Side-chain substitutions in an antibody Fv against a heavy-metal-associated domain

The target was a heavy-metal-associated domain-containing protein from Anaerotruncus.

Target sequence: MSRESAYFIVRNLDGKHDLKELKQKLDTLRGVSSVSVNTQNHLVSVDYDSSGVTYDRIEHRLNRLGYEIAADASNIQTQ

Starting Fv, numbered sequentially along each chain: VH: QVQLQQSGAELMKPGASVKISCKATGYTFINSYIAWVKQRPGHGLEWIGEIKIVTGKTNYNEKFKGKATFTADTSSNTAYMQLSSLTSEDSAVYYCARRGVLPSRLDYWGQGTTLTVSS VL: DIQMTQTTSSLSASLGDRVTISCRASQDIEEVLNWYQQKPDGTVKLLIYYASKLQSGVPSRFSGSGSGTDYSLTISNLEQEDIATYFCQQRGLPPFTFGGGTKLEIK

Predicted complex (target, then binder):
């Protein structure tokens, strides 16, 4: 089992209410270790243990909360 | 059009190893995962595991650790599964499937590869 | 491991019928569940993802519903091409287990 990170570009990510709600709602997923939100870059970053929670479950939770995911930034090569 | 083409049927003896290929066309291979699934008559479908193509990172079903090994060759857009120390329990049809990103789901499947292990 | 149970292993229906196939998880999977169709020739296609979302190119007579531990696939207005075995799969917690399948025959 390994530590994983998921990076989502989210179109409707605005303000401090989104940060509080996202941390609150994603932290309830067993296996999520941290959630960060950068509203300027429209980025939600989730660190998780893939044995306790899945990418699918995190993605679906974001959708259920009404967030529109535009892209997965996890595959962006920075070199 | 997305297509996953698997290698042909294999007839193997117990104790041998086999490598099944899954060639992807019609999409950007590196932006996805490949999942592997086993189907035996009377045992349904079993998820063997997945490989993230861009990093080569694998997630195996614990049941198949030590049995299955996944690799990928991005220059040929081909994923591979090697099965080691074959027994009759390994006789099955094996599928590869693409796990897309956004939304995450197994949206395209290969045609299946039949493996027969006979003593 | 999360057990996925499809209690009906086979079912027979007539053209034009509406059928519902059930899938139960041994614990809450929060709608992270997919439905697949496997034709007699072995061809597998995704029908439904996230319990209720219709995959592109799949006829609208297929629909999915459910939450928590109880899920269903509904096929309305059965057609000859719907002869297949239908599997659910959970992806809420690895390993990503499948139900045992429900074989649909048209009489």
């Amino acid at each position: 089992m390994s530590r994983e990170s998921a990076y989502f570009i989210v179109r409707n990510l605005d303000g401090k209410h989104d940060l509080k709600e996202l941390k609150q709602k994603l932290d309830t997923l067993r296996g999520v270790s941290s959630v960060s939100v950068n509203t300027q870059n429209h980025l939600v970053s989730v660190d998780y243990d893939s044995s306790g929670v899945t990418y699918d479950r995190i993605e679906h939770r974001l959708n259920r909360l009404g967030y529109e995911i535009a892209a997965d930034a996890s595959n962006i090569q920075t070199q | 059009q997305v297509q996953l083409q698997q290698s042909g049927a294999e007839l193997m003896k117990p104790g041998a190893s086999v490598k099944i290929s899954c060639k992807a066309t019609g999409y950007t291979f590196i932006n996805s995962y490949i999942a592997w699934v086993k189907q035996r008559p009377g045992h349904g479908l079993e998820w063997i595991g997945e490989i993230k193509i861009v990093t080569g990172k694998t997630n195996y079903n614990e049941k198949f650790k030590g049995k299955a090994t996944f690799t990928a060759d991005t220059s040929s857009n081909t994923a591979y599964m090697q099965l080691s120390s074959l027994t009759s329990e390994d006789s099955a049809v094996y599928y590869c499937a693409r796990r897309g990103v956004l939304p995450s789901r197994l949206d395209y499947w290969g045609q299946g590869t039949t493996l027969t292990v006979s003593s | 491991d999360i057990q996925m149970t499809q209690t009906t292993s086979s079912l027979s229906a007539s053209l034009g019928d509406r059928v519902t196939i059930s899938c139960r998880a041994s614990q809450d999977i929060e709608e992270v569940l997919n439905w697949y169709q496997q034709k007699p020739d072995g061809t597998v296609k995704l029908l439904i993802y996230y319990a209720s979302k219709l995959q592109s190119g799949v006829p609208s007579r297929f629909s999915g519903s459910g939450s928590g531990t109880d899920y269903s696939l509904t096929i309305s207005n059965l057609e000859q091409e719907d002869i297949a075995t239908y599997f659910c799969q959970q992806r809420g917690l690895p390993p990503f287990t499948f139900g045992g399948g429900t074989k649909l025959e048209i009489k």

All structures and effects on binding described here were calculated, and none was measured.

Trial 1. Heavy-chain P103V was predicted to be strongly deleterious. Pro103, in CDR-H3, had only grazed target Glu59, yet the variant could not be placed reliably on the target. Proline restricts the backbone, so its role may have been to shape the loop.

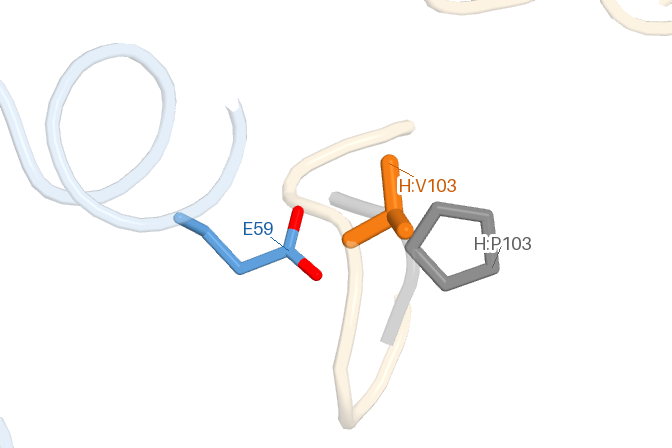
Heavy-chain P103V near target Glu59, with the old side chain gray, the new one orange and target residues blue. Throughout, dashed lines are the polar contacts of just the one model drawn; the text counts only contacts that most of the models share.

Trial 2. With heavy-chain L102F + light-chain I29Q, predicted binding was weaker. Leu102 in CDR-H3 had rested against target Phe8, Glu59, Ile69, Ala71 and Asp72, whereas phenylalanine kept only Glu59 and Ile69. Light-chain position 29 remained marginal, but its CDR-L1 neighbors lost packing. The ring may have been too bulky, although either substitution could have been responsible.

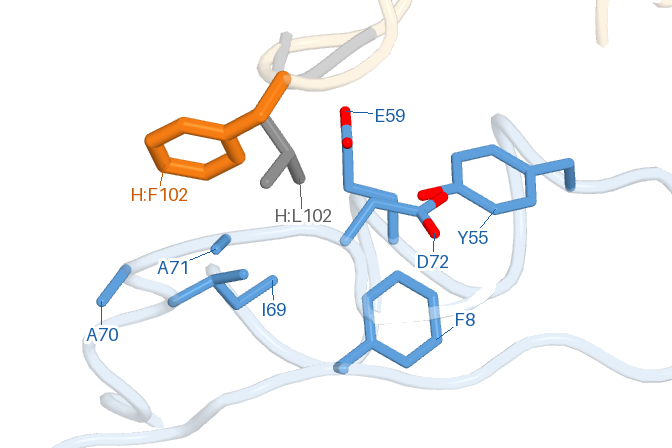
Heavy-chain L102F among target Phe8, Glu59, Ile69, Ala71 and Asp72.

Trial 3. Light-chain E30Q was expected to reduce affinity sharply. Glu30 in CDR-L1 had formed salt bridges with Arg57 and Arg61 on a target helix, and the variant had no dependable binding mode. Glutamine is similar in size but uncharged, which implicated the lost charge.

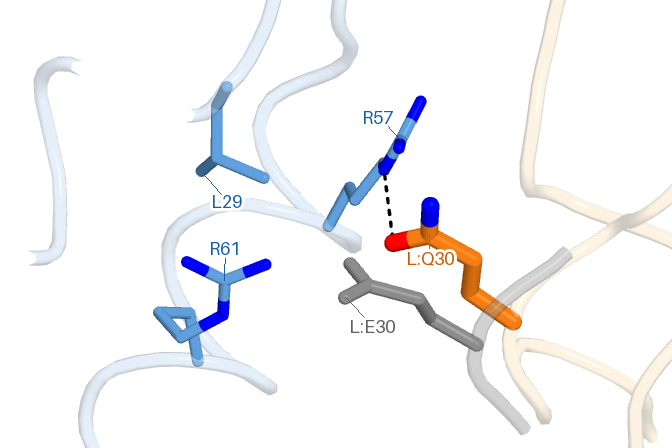
Light-chain E30Q beside target Arg57 and Arg61.

Trial 4. Heavy-chain S104E + light-chain G92Y was predicted to bind far more weakly. Ser104 in CDR-H3 had lain against target Tyr55 and hydrogen-bonded to Asp56 and Glu59, while the Gly92 backbone in CDR-L3 bonded to target Arg57. The variant's placement was uncertain. Repulsion between acids or crowding by tyrosine could explain the loss.

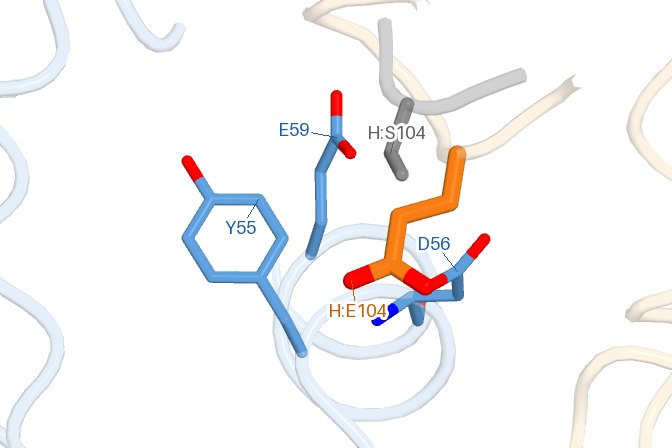
Heavy-chain S104E, overlaid on the earlier design's pose, with target Tyr55, Asp56 and Glu59.

Trial 5. Light-chain G92A was predicted to be neutral. The backbone hydrogen bond to target Arg57 gave way to glancing contacts with Thr54 and Arg57. A methyl group apparently fitted without adding anything, and the starting design remained the current lead.

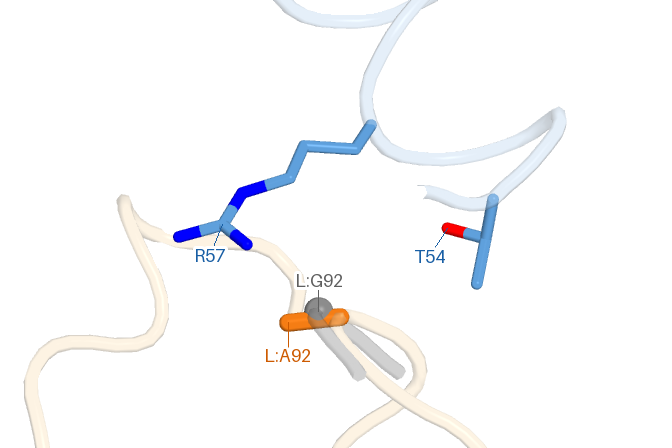
Light-chain G92A near target Thr54 and Arg57.

Trial 6. Heavy-chain V101I left predicted binding essentially unchanged and was not kept. The longer CDR-H3 side chain retained target Asp72 and also reached Tyr55, but light-chain Glu30 stopped packing against target Arg57, perhaps offsetting the gain.

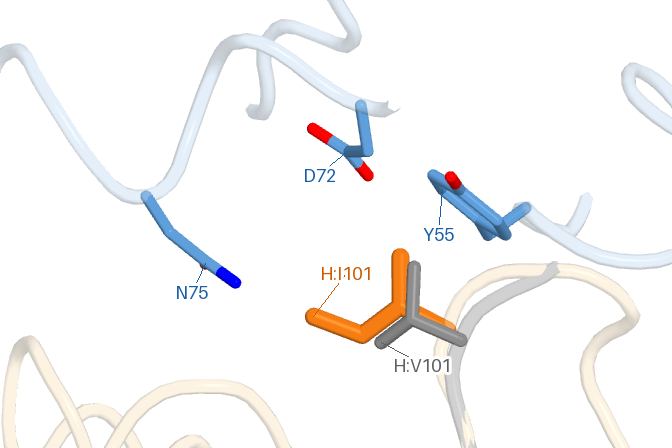
Heavy-chain V101I with target Tyr55, Asp72 and Asn75.

Trial 7. For light-chain V32A, predicted binding was much weaker. Val32 in CDR-L1 had nestled against target Asp56, Arg57 and His60, and no convincing complex emerged with alanine. The branched side chain probably filled a space along the helix that a methyl group could not.

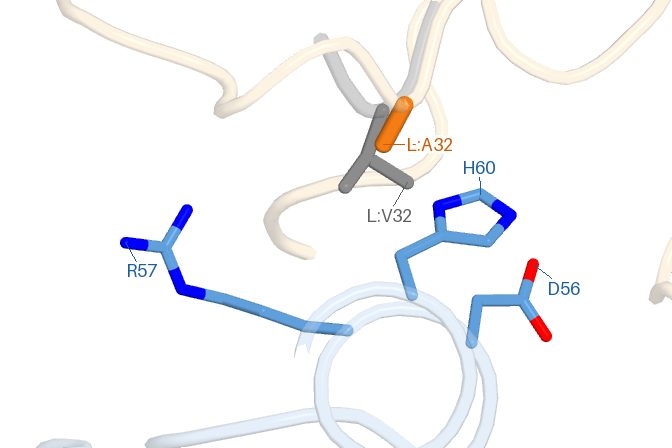
Light-chain V32A facing target Asp56, Arg57 and His60.

Trial 8. A similar truncation, heavy-chain V54A, was predicted to be neutral and was set aside. Both residues at this CDR-H2 position merely brushed target Asn75, so there was probably little to lose. Light-chain Glu30 again lost its packing on target Arg57, without evident cost.

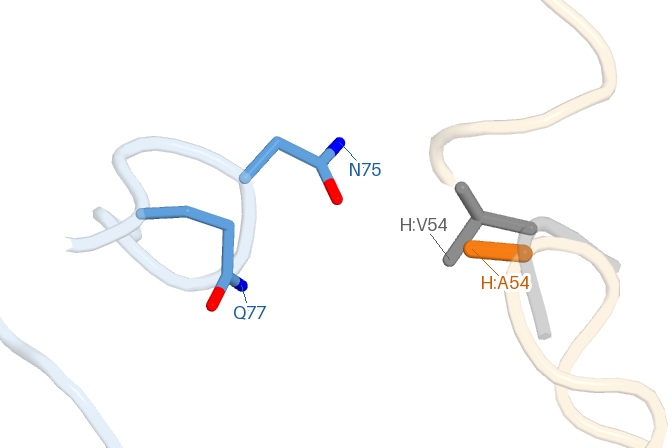
Heavy-chain V54A near target Asn75 and Gln77.

Trial 9. Light-chain F96H was expected to enhance affinity, and the variant became the current lead. Both rings at this CDR-L3 position lay against target Thr54, while light-chain Leu93 lost its packing on target Gly52. A smaller, more polar ring may suit the threonine, but the contacts did not explain the gain.

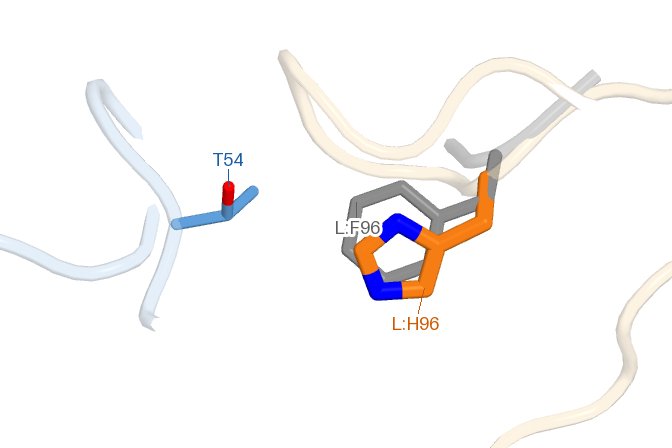
Light-chain F96H beside target Thr54.

Trial 10. Light-chain E31W was predicted to be highly deleterious. Tryptophan kept the CDR-L1 contact with target His60 and added Arg64, but light-chain Tyr50 lost its packing against target Asp56 and Glu59. The large ring may have disturbed the fit along the helix, and it removed a negative charge from a basic neighborhood.

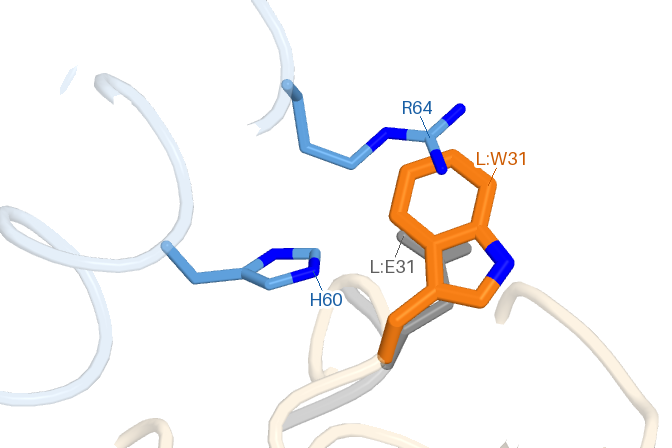
Light-chain E31W with target His60 and Arg64.

Trial 11. Heavy-chain P103I + light-chain Y50T was expected to reduce affinity greatly. Tyr50 in CDR-L2 had covered target Asp56, Glu59 and His60, hydrogen-bonding to Glu59 and the Asp56 backbone. The variant yielded no trustworthy pose. Threonine probably lacked the reach, but replacing Pro103 alone had already been costly in trial 1, so the effects could not be separated.

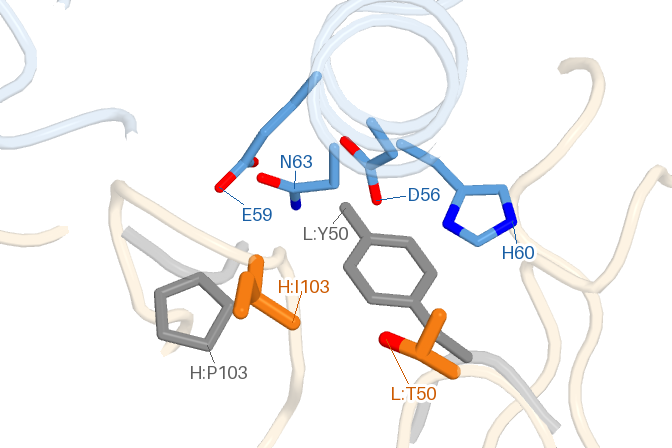
Light-chain Y50T and heavy-chain P103I with target Asp56, Glu59, His60 and Asn63.

Trial 12. Light-chain G92A + P94L was predicted to bind more tightly, and both CDR-L3 substitutions entered the current lead. Gly92 had only skimmed the target in the preceding lead, whereas Ala92 packed against target Arg57 and made a backbone hydrogen bond to Thr54. Leu94 exchanged proline's contact with target Ser51 for Ser50 and Thr54, and light-chain Leu93 regained target Gly52. The loop seemed better seated. Since G92A had been neutral in the starting design, leucine may have driven the gain, but it was never tried alone.

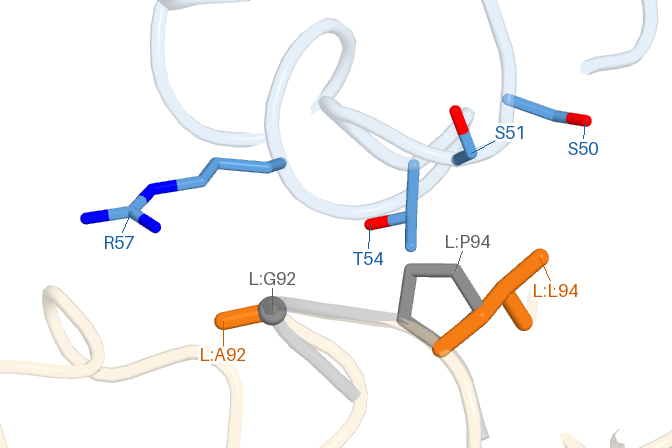
Light-chain P94L and G92A with target Ser50, Ser51, Thr54 and Arg57.

Trial 13. Light-chain E30D was predicted to be neutral and was not adopted. Aspartate preserved the salt bridges to target Arg57 and Arg61, although the backbone hydrogen bond to His60 and some nearby packing disappeared. Together with trial 3, this suggested that charge mattered more than length.

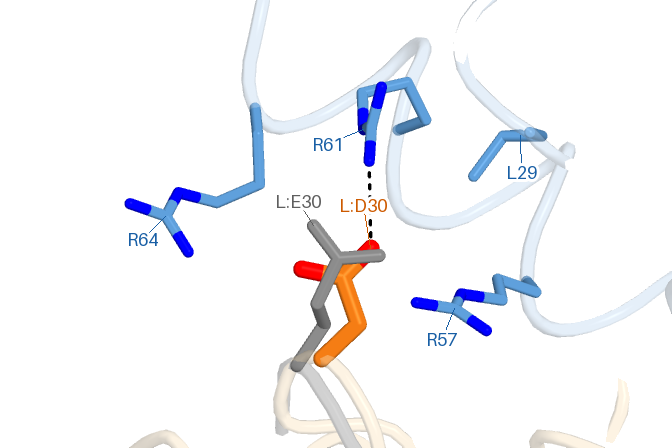
Light-chain E30D with target Arg57, Arg61 and Arg64.

Trial 14. Light-chain R91L made predicted binding far weaker. Leucine at this CDR-L3 position kept the backbone hydrogen bond to target Thr54 and the packing against Asp56, but could not form arginine's salt bridge. Heavy-chain Arg99 paired with target Asp56 instead, while heavy-chain Ser104 and Lys57 lost interactions. The replacement ion pair apparently did not compensate.

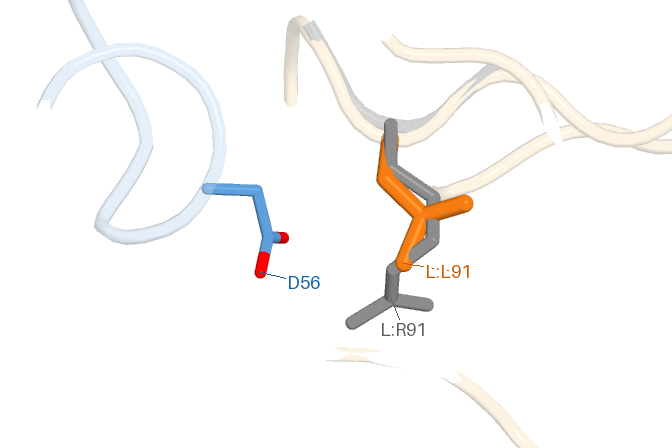
Light-chain R91L facing target Asp56.

Trial 15. Heavy-chain N59Q + P103L was predicted to be deleterious. In CDR-H2, glutamine lost the hydrogen bond from Asn59 to target Glu4, and nearby Lys57 lost its bond to the target Arg3 backbone. Leu103 gained a backbone hydrogen bond to target Glu59, but light-chain Tyr50 packed less extensively. Neither substitution was isolated, though every variant lacking Pro103 had fared worse.

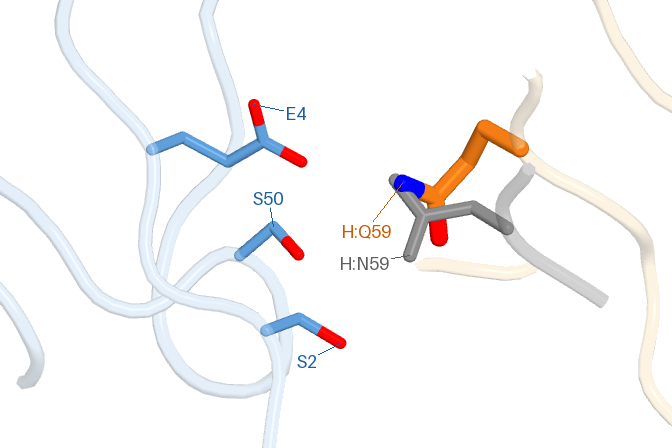
Heavy-chain N59Q with target Ser2, Glu4 and Ser50.

Trial 16. Heavy-chain L102S had little effect on predicted binding and was not retained. Serine gave up leucine's packing against target Glu59, Ile69 and Asp72, kept Ala71 and hydrogen-bonded to the Asp72 backbone. The polar bond may have balanced the lost nonpolar contact.

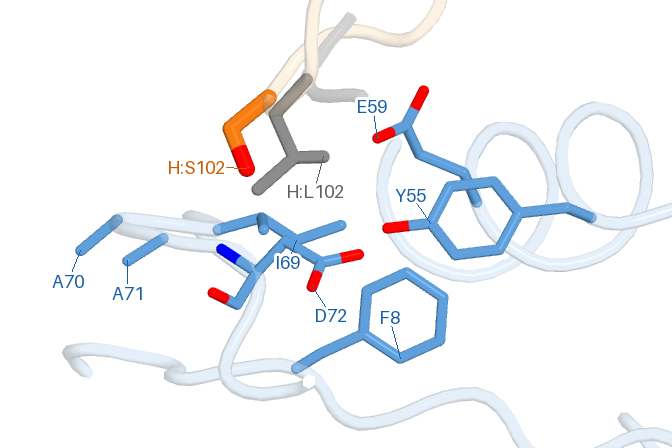
Heavy-chain L102S among target Glu59, Ile69, Ala71 and Asp72.

Trial 17. Heavy-chain L102V was predicted to be beneficial and was carried forward. Valine kept target Ile69, Ala71 and Asp72 and traded packing on Glu59 for a backbone hydrogen bond, while heavy-chain Val101 now reached target Tyr55. A compact nonpolar residue perhaps let the loop settle closer while preserving packing that serine had lost.

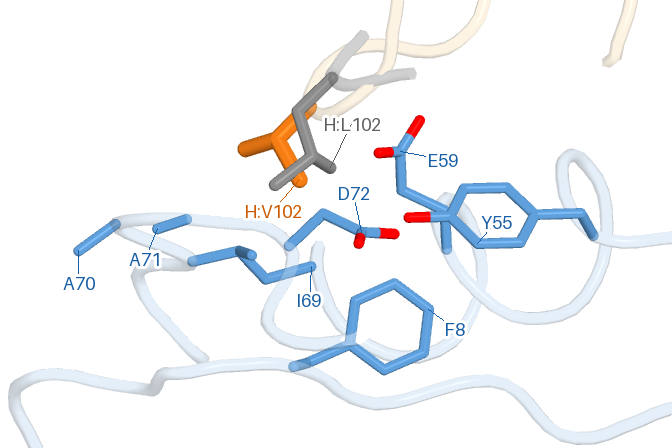
Heavy-chain L102V among target Tyr55, Glu59, Ile69, Ala71 and Asp72.

The best design combined heavy-chain L102V with light-chain G92A + P94L + F96H. It was predicted to bind far more tightly than the starting Fv, with a confidently modelled interface.

Final sequence: VH: QVQLQQSGAELMKPGASVKISCKATGYTFINSYIAWVKQRPGHGLEWIGEIKIVTGKTNYNEKFKGKATFTADTSSNTAYMQLSSLTSEDSAVYYCARRGVVPSRLDYWGQGTTLTVSS VL: DIQMTQTTSSLSASLGDRVTISCRASQDIEEVLNWYQQKPDGTVKLLIYYASKLQSGVPSRFSGSGSGTDYSLTISNLEQEDIATYFCQQRALLPHTFGGGTKLEIK

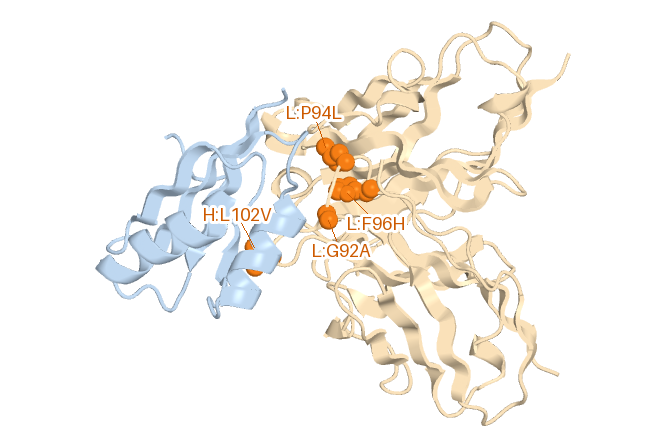
The final complex, with the target pale blue, the binder pale orange and side chains that differ from the start as orange spheres.

The predictions favored matching the charges along the target helix from Tyr55 to Arg64: an acid at light-chain position 30 for target Arg57 and Arg61, light-chain Glu31 near target Arg64, and light-chain Arg91 for target Asp56. Light-chain Val32 and Tyr50 and the small, polar heavy-chain Ser104 completed this core, although the last two were changed only in pairs.

Around the core, the predictions favored modest refinements of shape: a compact nonpolar residue at heavy-chain position 102 against target Ile69 and Ala71, and light-chain His96 and the Ala92 and Leu94 pair around target Thr54. Heavy-chain Lys57 and Asn59 supplied polar partners for target Glu4. The predictions disfavored removing the paired charges, shortening light-chain Val32, placing a bulky ring at light-chain position 31, and replacing heavy-chain Pro103 despite its slight contact with the target.